Client: Which surface does this minibinder cover on its target, a bacterial DUF2442 domain-containing protein?

Target: MSTSTHEAVALDVRIDEEIHVRLLDGRTVSAPLSWFPRLAAATPAQRADWRLIGRGEGIHWPQLDEDLSVAGLLAGR

Starting binder: MSEDEEAAVLHLSAFINEGIGSPEEILDAMNRAFGEDYPTEKDVEIMERLLEEWRERLLKKYGRRLSLEEMAEILKEFHREFEKLARAQ

The two are predicted to dock like this:
Amino acid sequence: MSTSTHEAVALDVRIDEEIHVRLLDGRTVSAPLSWFPRLAAATPAQRADWRLIGRGEGIHWPQLDEDLSVAGLLAGR
Amino acid sequence: MSEDEEAAVLHLSAFINEGIGSPEEILDAMNRAFGEDYPTEKDVEIMERLLEEWRERLLKKYGRRLSLEEMAEILKEFHREFEKLARAQ
Repeated sequence: MSTSTHEAVALDVRIDEEIHVRLLDGRTVSAPLSWFPRLAAATPAQRADWRLIGRGEGIHWPQLDEDLSVAGLLAGR
Repeated sequence: MSEDEEAAVLHLSAFINEGIGSPEEILDAMNRAFGEDYPTEKDVEIMERLLEEWRERLLKKYGRRLSLEEMAEILKEFHREFEKLARAQ
């Protein structure tokens, strides 16, 4: 499907043993939590304190100064 | 910071920290954040050189992944330097 960048943007995130990012285009993309050591070491409250940045192109955890790029996630980084 | 600026920071961050993205993509994100003119081929060439120089310098200086806050400040200086070069010619 050939559409704009809207399909590759995050709507929310949830964390268990993995990080699960739900995208606007309907996909959920998951990665090992170990790729994000600060999140892996964080408390549940710190993990829950996230916000979308760049219209959903990224997710930021202010208490950890950690960010996730949707493009990076899709590229396997 | 505006959402377009945040997107520009994310694009610059992906390139500096991970080597992901292209000069064209980053220039487009910066133009959305700070300007509306479509870039010329010369602008892309300038962006490519700046990205390579800044990535090498920043990785040596910090020796680690740069944070979002650090990249936001870097974007301001990077944009000024790009503008100087793009408009000097």

Consultant: It lies across the target's strands and adjoining loops, mainly using helix 1. Binder Leu10 rests on target Ile53, Glu57 and Gly58, while binder Glu3, Asp4 and Glu6 pair with target Arg51 or Arg55. All structures and binding effects here are computed, not measured. Each candidate alters the best binder so far, the template, and is compared with it.

Client: What does Ala7→Gly + Ser13→Thr do in helix 1?

Consultant: The ranking is essentially unchanged, so the template stays. Ala7 only grazes target Gly54 and Glu57, and glycine loses that touch. Neither residue at 13 makes a lasting contact, though the binder sits differently.

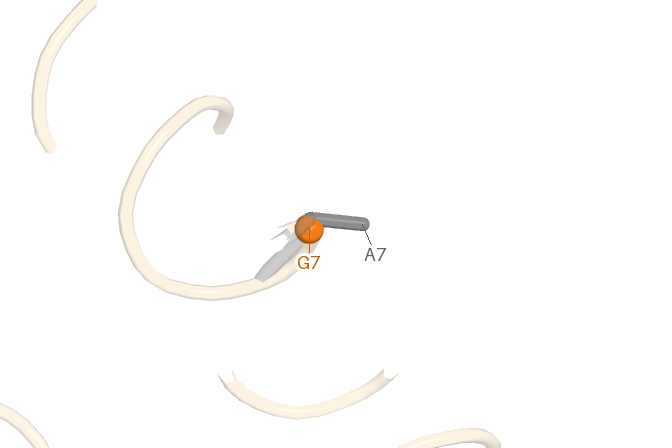
Ala7→Gly, with the old binder overlaid on the new pose and no target residue near enough to draw; close-ups show old side chains gray, new ones orange and target residues blue. These views use one predicted model apiece and draw its polar contacts as dashes; the text counts only contacts that most of the models share.

Client: And Glu6→His, in the same helix?

Consultant: It ranks far worse, with no reliable pose. Glu6 forms a salt bridge with target Arg51, leans on Ile53 and hydrogen-bonds to the Gly54 backbone. Histidine lacks the negative charge that probably anchors this arrangement.

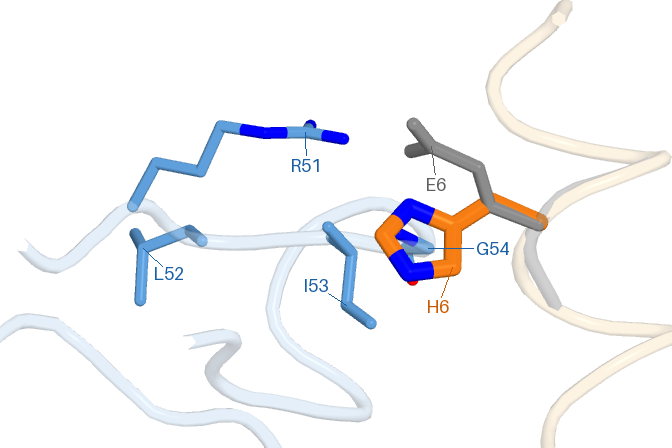
Binder Glu6→His, overlaid on the earlier pose, near target Arg51, Ile53 and Gly54.

Client: What about Leu68→Arg in helix 4?

Consultant: The modelled interface improves greatly, making this the template. Leucine lies against target Ile53 and His60. Arginine keeps His60, adds a salt bridge to Asp67 and bonds through its backbone to Asp65, plausibly suiting this acidic patch. Binder Leu10 also gains target Asp67 and Ser69.

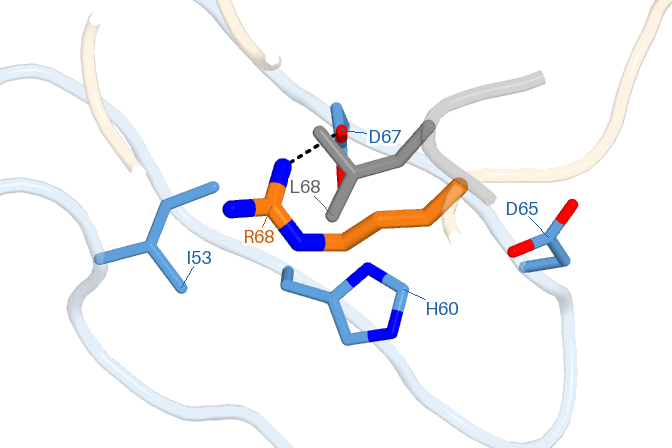
Binder Leu68→Arg beside target Ile53, His60, Asp65 and Asp67.

Client: How does His11→Tyr + Ile20→Val fare?

Consultant: It ranks better, and both changes carry forward. Tyrosine keeps the hydrogen bond to target Glu57 and adds packing against it. In the binder's loop, valine touches target Arg77 as isoleucine does. This pairing alone cannot assign credit.

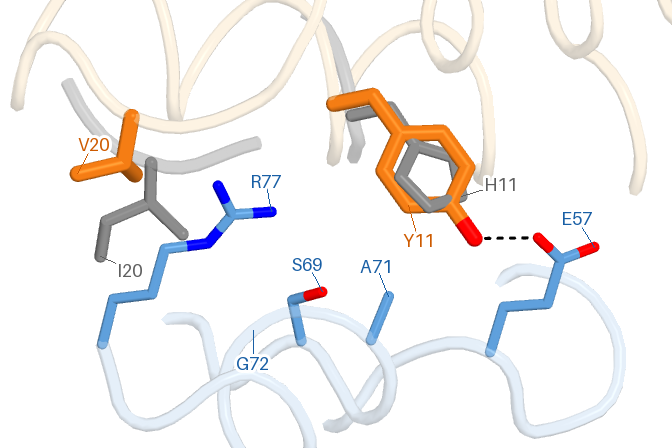
Binder His11→Tyr + Ile20→Val, with target residues including Glu57 and Arg77.

Client: Arg32→Lys in helix 2 + Leu66→Met in a loop?

Consultant: The pair is expected to hurt badly. Arg32 has a salt bridge to target Glu57 that the shorter lysine misses, and methionine loses a faint touch on target Asp65. The bridge seems the greater loss, but neither change is isolated.

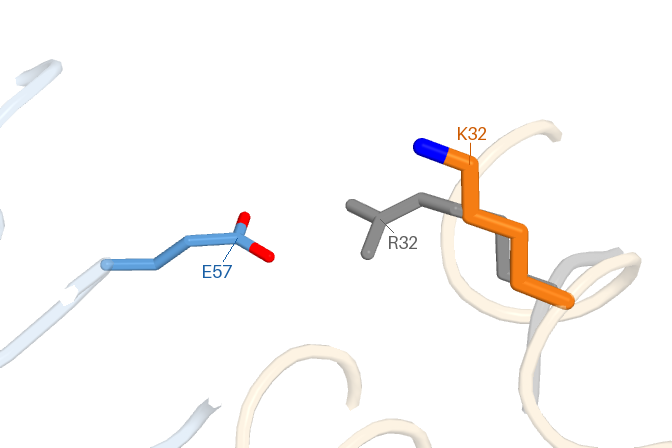
Binder Arg32→Lys near target Glu57.

Client: Where does Leu10→Ile + Gly21→Lys land?

Consultant: Far below the template. Isoleucine, which branches nearer the backbone, keeps target Ile53, Gly58 and Ser69 but misses Glu57 and Asp67. Lys21 loses glycine's slight contact with target Arg77, and binder Glu6 loses its bridge to target Arg51. Either change could be responsible.

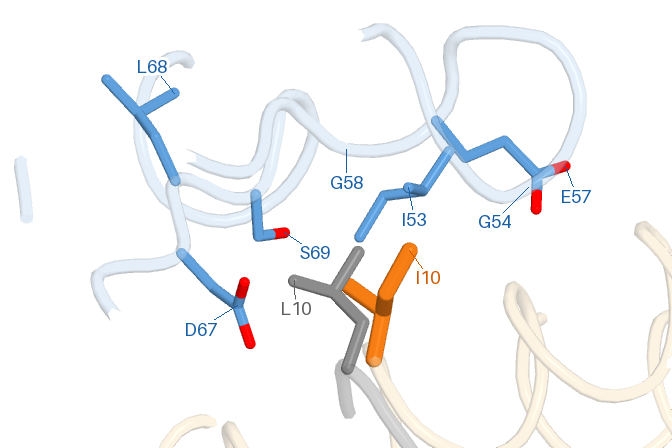
Binder Leu10→Ile among target Ile53, Glu57, Gly58, Asp67 and Ser69.

Client: And Leu10→Arg alone?

Consultant: The modelled interface deteriorates sharply, leaving no dependable pose. Leucine nestles against target Ile53, Gly58 and their neighbours, where a long, charged side chain probably fits poorly despite the nearby acids.

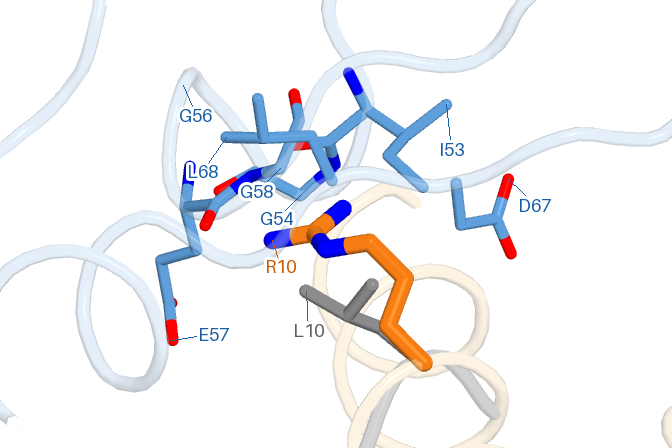
Binder Leu10→Arg, overlaid on the earlier pose, near target Ile53, Glu57, Gly58 and Asp67.

Client: What happens with Tyr11→His?

Consultant: It is inferior by the score. Histidine still hydrogen-bonds to target Glu57 but no longer packs against it. With Val20 unchanged, this isolates a benefit of tyrosine, presumably from its larger ring.

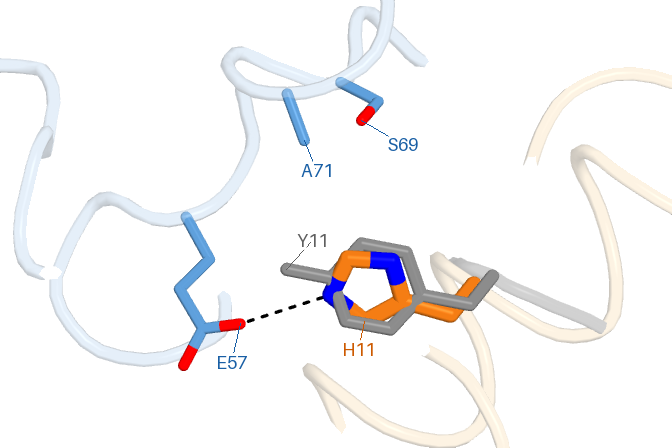
Binder Tyr11→His near target Glu57, Ser69 and Ala71.

Client: How about Arg68→Lys?

Consultant: That ranks much worse. Both residues touch target His60 and sit near the like-charged Arg51, but lysine loses the backbone bond to Asp65. Binder Glu6 also loses its bond to target Gly54. Positive charge alone apparently is not enough.

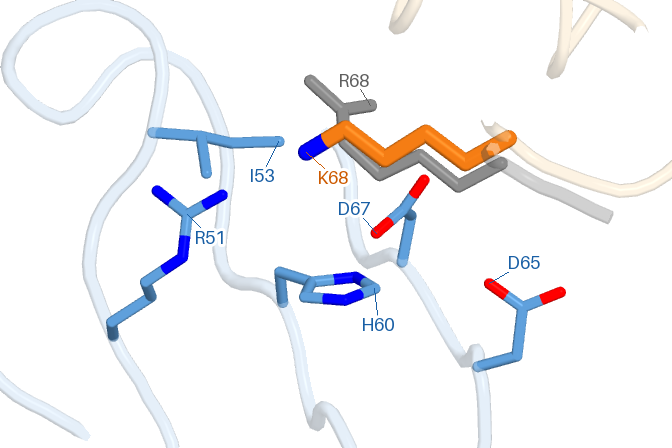
Binder Arg68→Lys among target Arg51, His60, Asp65 and Asp67.

Client: Ser13→Arg, in helix 1?

Consultant: It is expected to help and joins the template. Serine has no lasting partner, whereas arginine forms salt bridges with target Asp65 and Asp67, and also packs on Asp65 and bonds to its backbone. Reach and charge together likely explain why it does what threonine cannot.

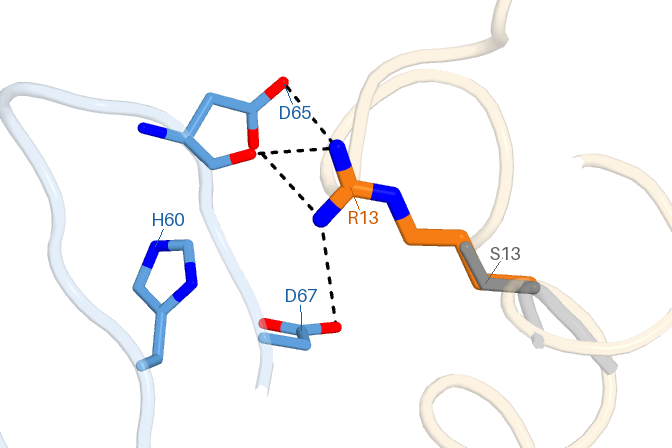
Binder Ser13→Arg near target His60, Asp65 and Asp67.

Client: What does Glu25→Tyr do in helix 2?

Consultant: The ranking holds about level, and the template stays. Tyrosine turns a glancing touch on target Ala71 into real packing, while binder Arg68 loses contact with target Ile53. The two may offset each other.

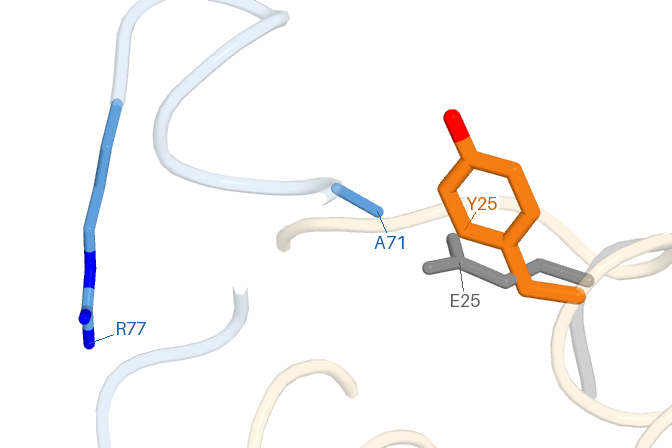
Binder Glu25→Tyr near target Ala71 and Arg77.

Client: And Ser67→Asn, in the loop before helix 4?

Consultant: It ranks worse. Both residues merely brush target Asp65, so the contacts do not explain the drop.

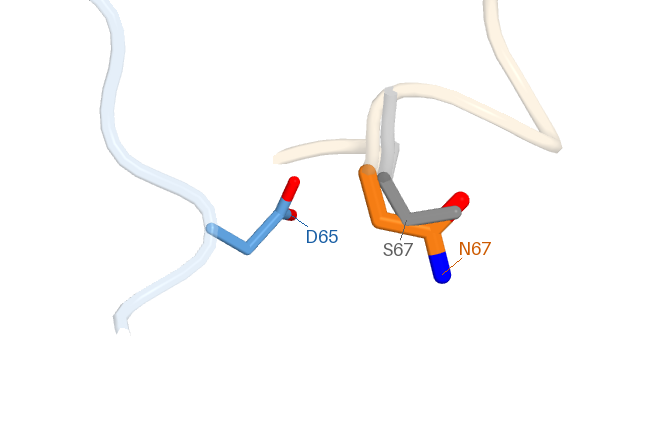
Binder Ser67→Asn beside target Asp65.

Client: What comes of Arg13→Ala + Arg68→Leu?

Consultant: The modelled interface deteriorates severely. Alanine loses Arg13's hold on target Asp65 and Asp67. Leu68 keeps His60 and the backbone bond to Asp65, but gives up Ile53 and the Asp67 bridge. Each arginine helps in its own earlier candidate, so both losses probably count.

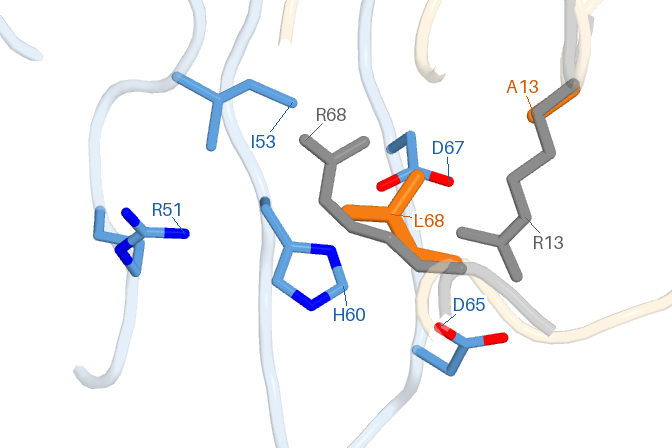
Binder Arg13→Ala + Arg68→Leu, with target residues including His60, Asp65 and Asp67.

Client: Asp4→Glu + Arg65→Phe?

Consultant: This candidate is far inferior by the score, and its pose is uncertain. In the template, Asp4 in helix 1 pairs with target Arg55, and loop residue Arg65 lies against target Arg38 despite their like charges. Lengthening the acid or substituting an aromatic ring could each be the cause.

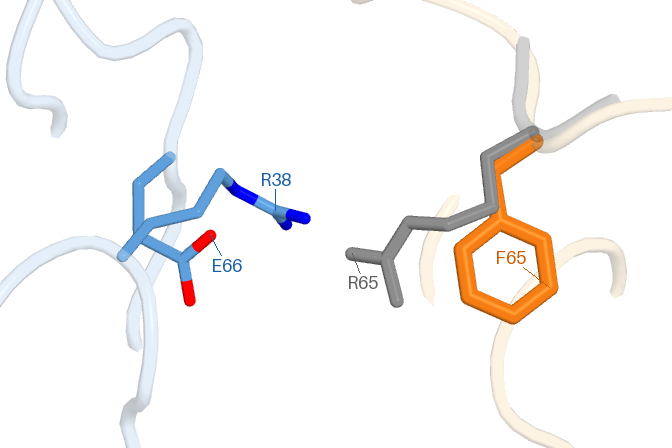
Binder Arg65→Phe, overlaid on the earlier pose, near target Arg38 and Glu66.

Client: How does Leu10→Phe compare?

Consultant: It ranks far worse. Phenylalanine touches the same target residues as leucine, yet binder Glu3 loses packing on target Arg55, Glu6 its bond to target Gly54, and Arg32 its bridge to target Glu57. The ring may nudge the binder out of position.

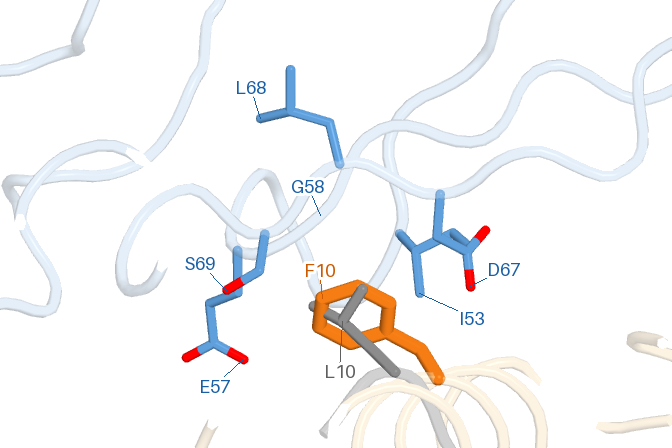
Binder Leu10→Phe among target Ile53, Glu57, Gly58, Asp67 and Ser69.

Client: What about Glu25→Ile + Pro39→Tyr?

Consultant: The pair is superior by the score and enters the template. Isoleucine skims target Ala71 just as glutamate does, loop position 39 has no steady partner either way, and binder Arg68 loses target Ile53. These contacts explain neither the gain nor which change supplies it.

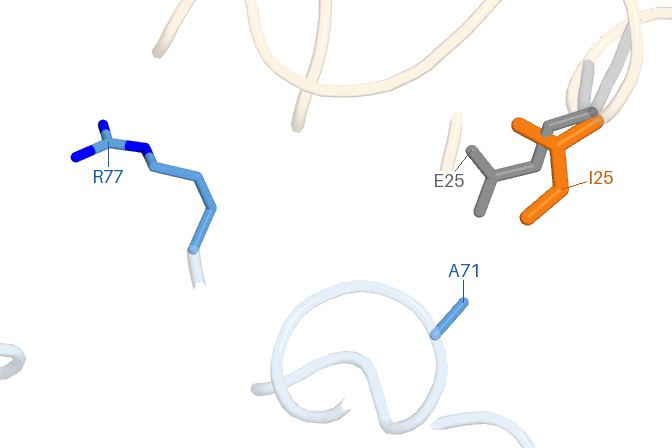
Binder Glu25→Ile near target Ala71 and Arg77.

Client: And Arg32→Phe + Arg65→Gln?

Consultant: They are expected to hurt. Phe32 loses the bridge to target Glu57. Gln65 gives up packing on target Arg38, a bond to the Asp65 backbone and a bridge to Glu66. Losing charge pairs is a plausible cause, though the two effects cannot be separated.

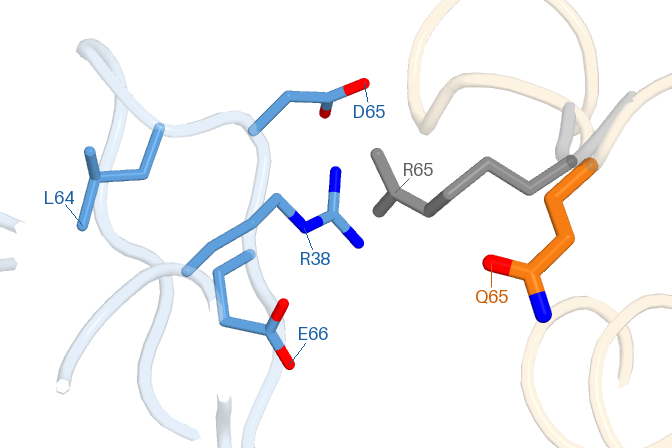
Binder Arg65→Gln near target Arg38, Leu64, Asp65 and Glu66.

Client: What does Leu10→Trp do?

Consultant: The candidate ranks much worse and has no convincing pose. Tryptophan is probably too bulky for leucine's place against target Ile53 and Gly58, consistent with the phenylalanine result.

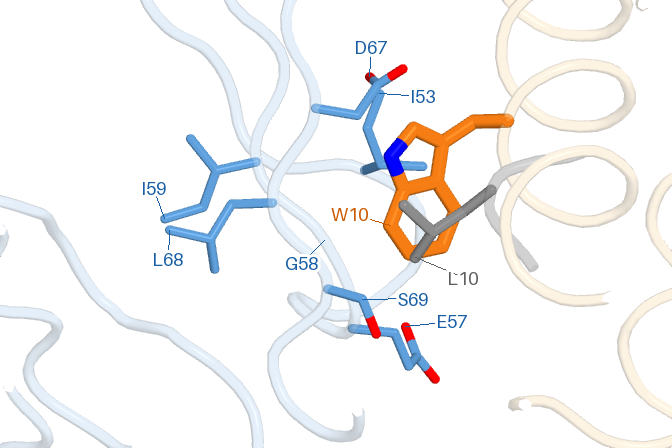
Binder Leu10→Trp, overlaid on the earlier pose, near target Ile53, Glu57, Gly58 and Ser69.

Client: Which design is best overall?

Consultant: The one carrying His11→Tyr + Ser13→Arg + Ile20→Val + Glu25→Ile + Pro39→Tyr + Leu68→Arg. It ranks far better than the start, with a confidently predicted interface.

Final binder: MSEDEEAAVLYLRAFINEGVGSPEIILDAMNRAFGEDYYTEKDVEIMERLLEEWRERLLKKYGRRLSREEMAEILKEFHREFEKLARAQ

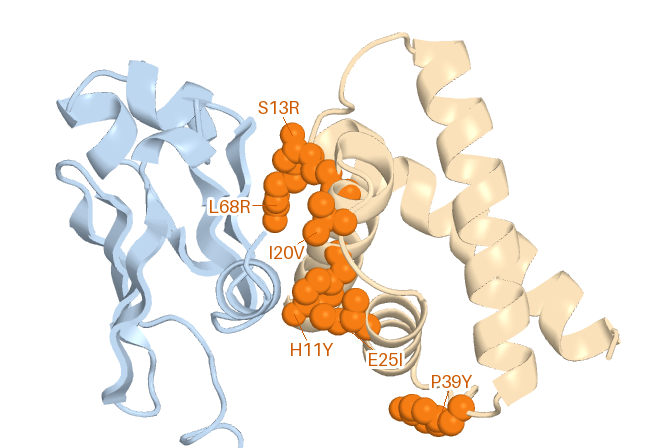
The final complex, with the target pale blue, the binder pale orange and side chains that differ from the start as orange spheres.

Client: So what does this target want from a binder?

Consultant: The predictions favor a compact hydrophobic contact surrounded by matched charges. Keep binder Leu10 against target Ile53 and Gly58, and acids at binder positions 3, 4 and 6 facing target Arg55 and Arg51, with the clearest evidence for Glu6. Use arginine at binder positions 13 and 68, by target Asp65, Asp67 and His60, and tyrosine at 11 against target Glu57. Binder Arg32 and Arg65, paired with target Glu57 and Glu66, look worth keeping, though they are only ever changed alongside other residues.

In the binder, the predictions argue against aromatic rings or arginine at 10, histidine at 6 or 11, asparagine at 67, and lysine or leucine at 68. Here, even a swap that preserves charge or hydrophobicity can be expected to hurt.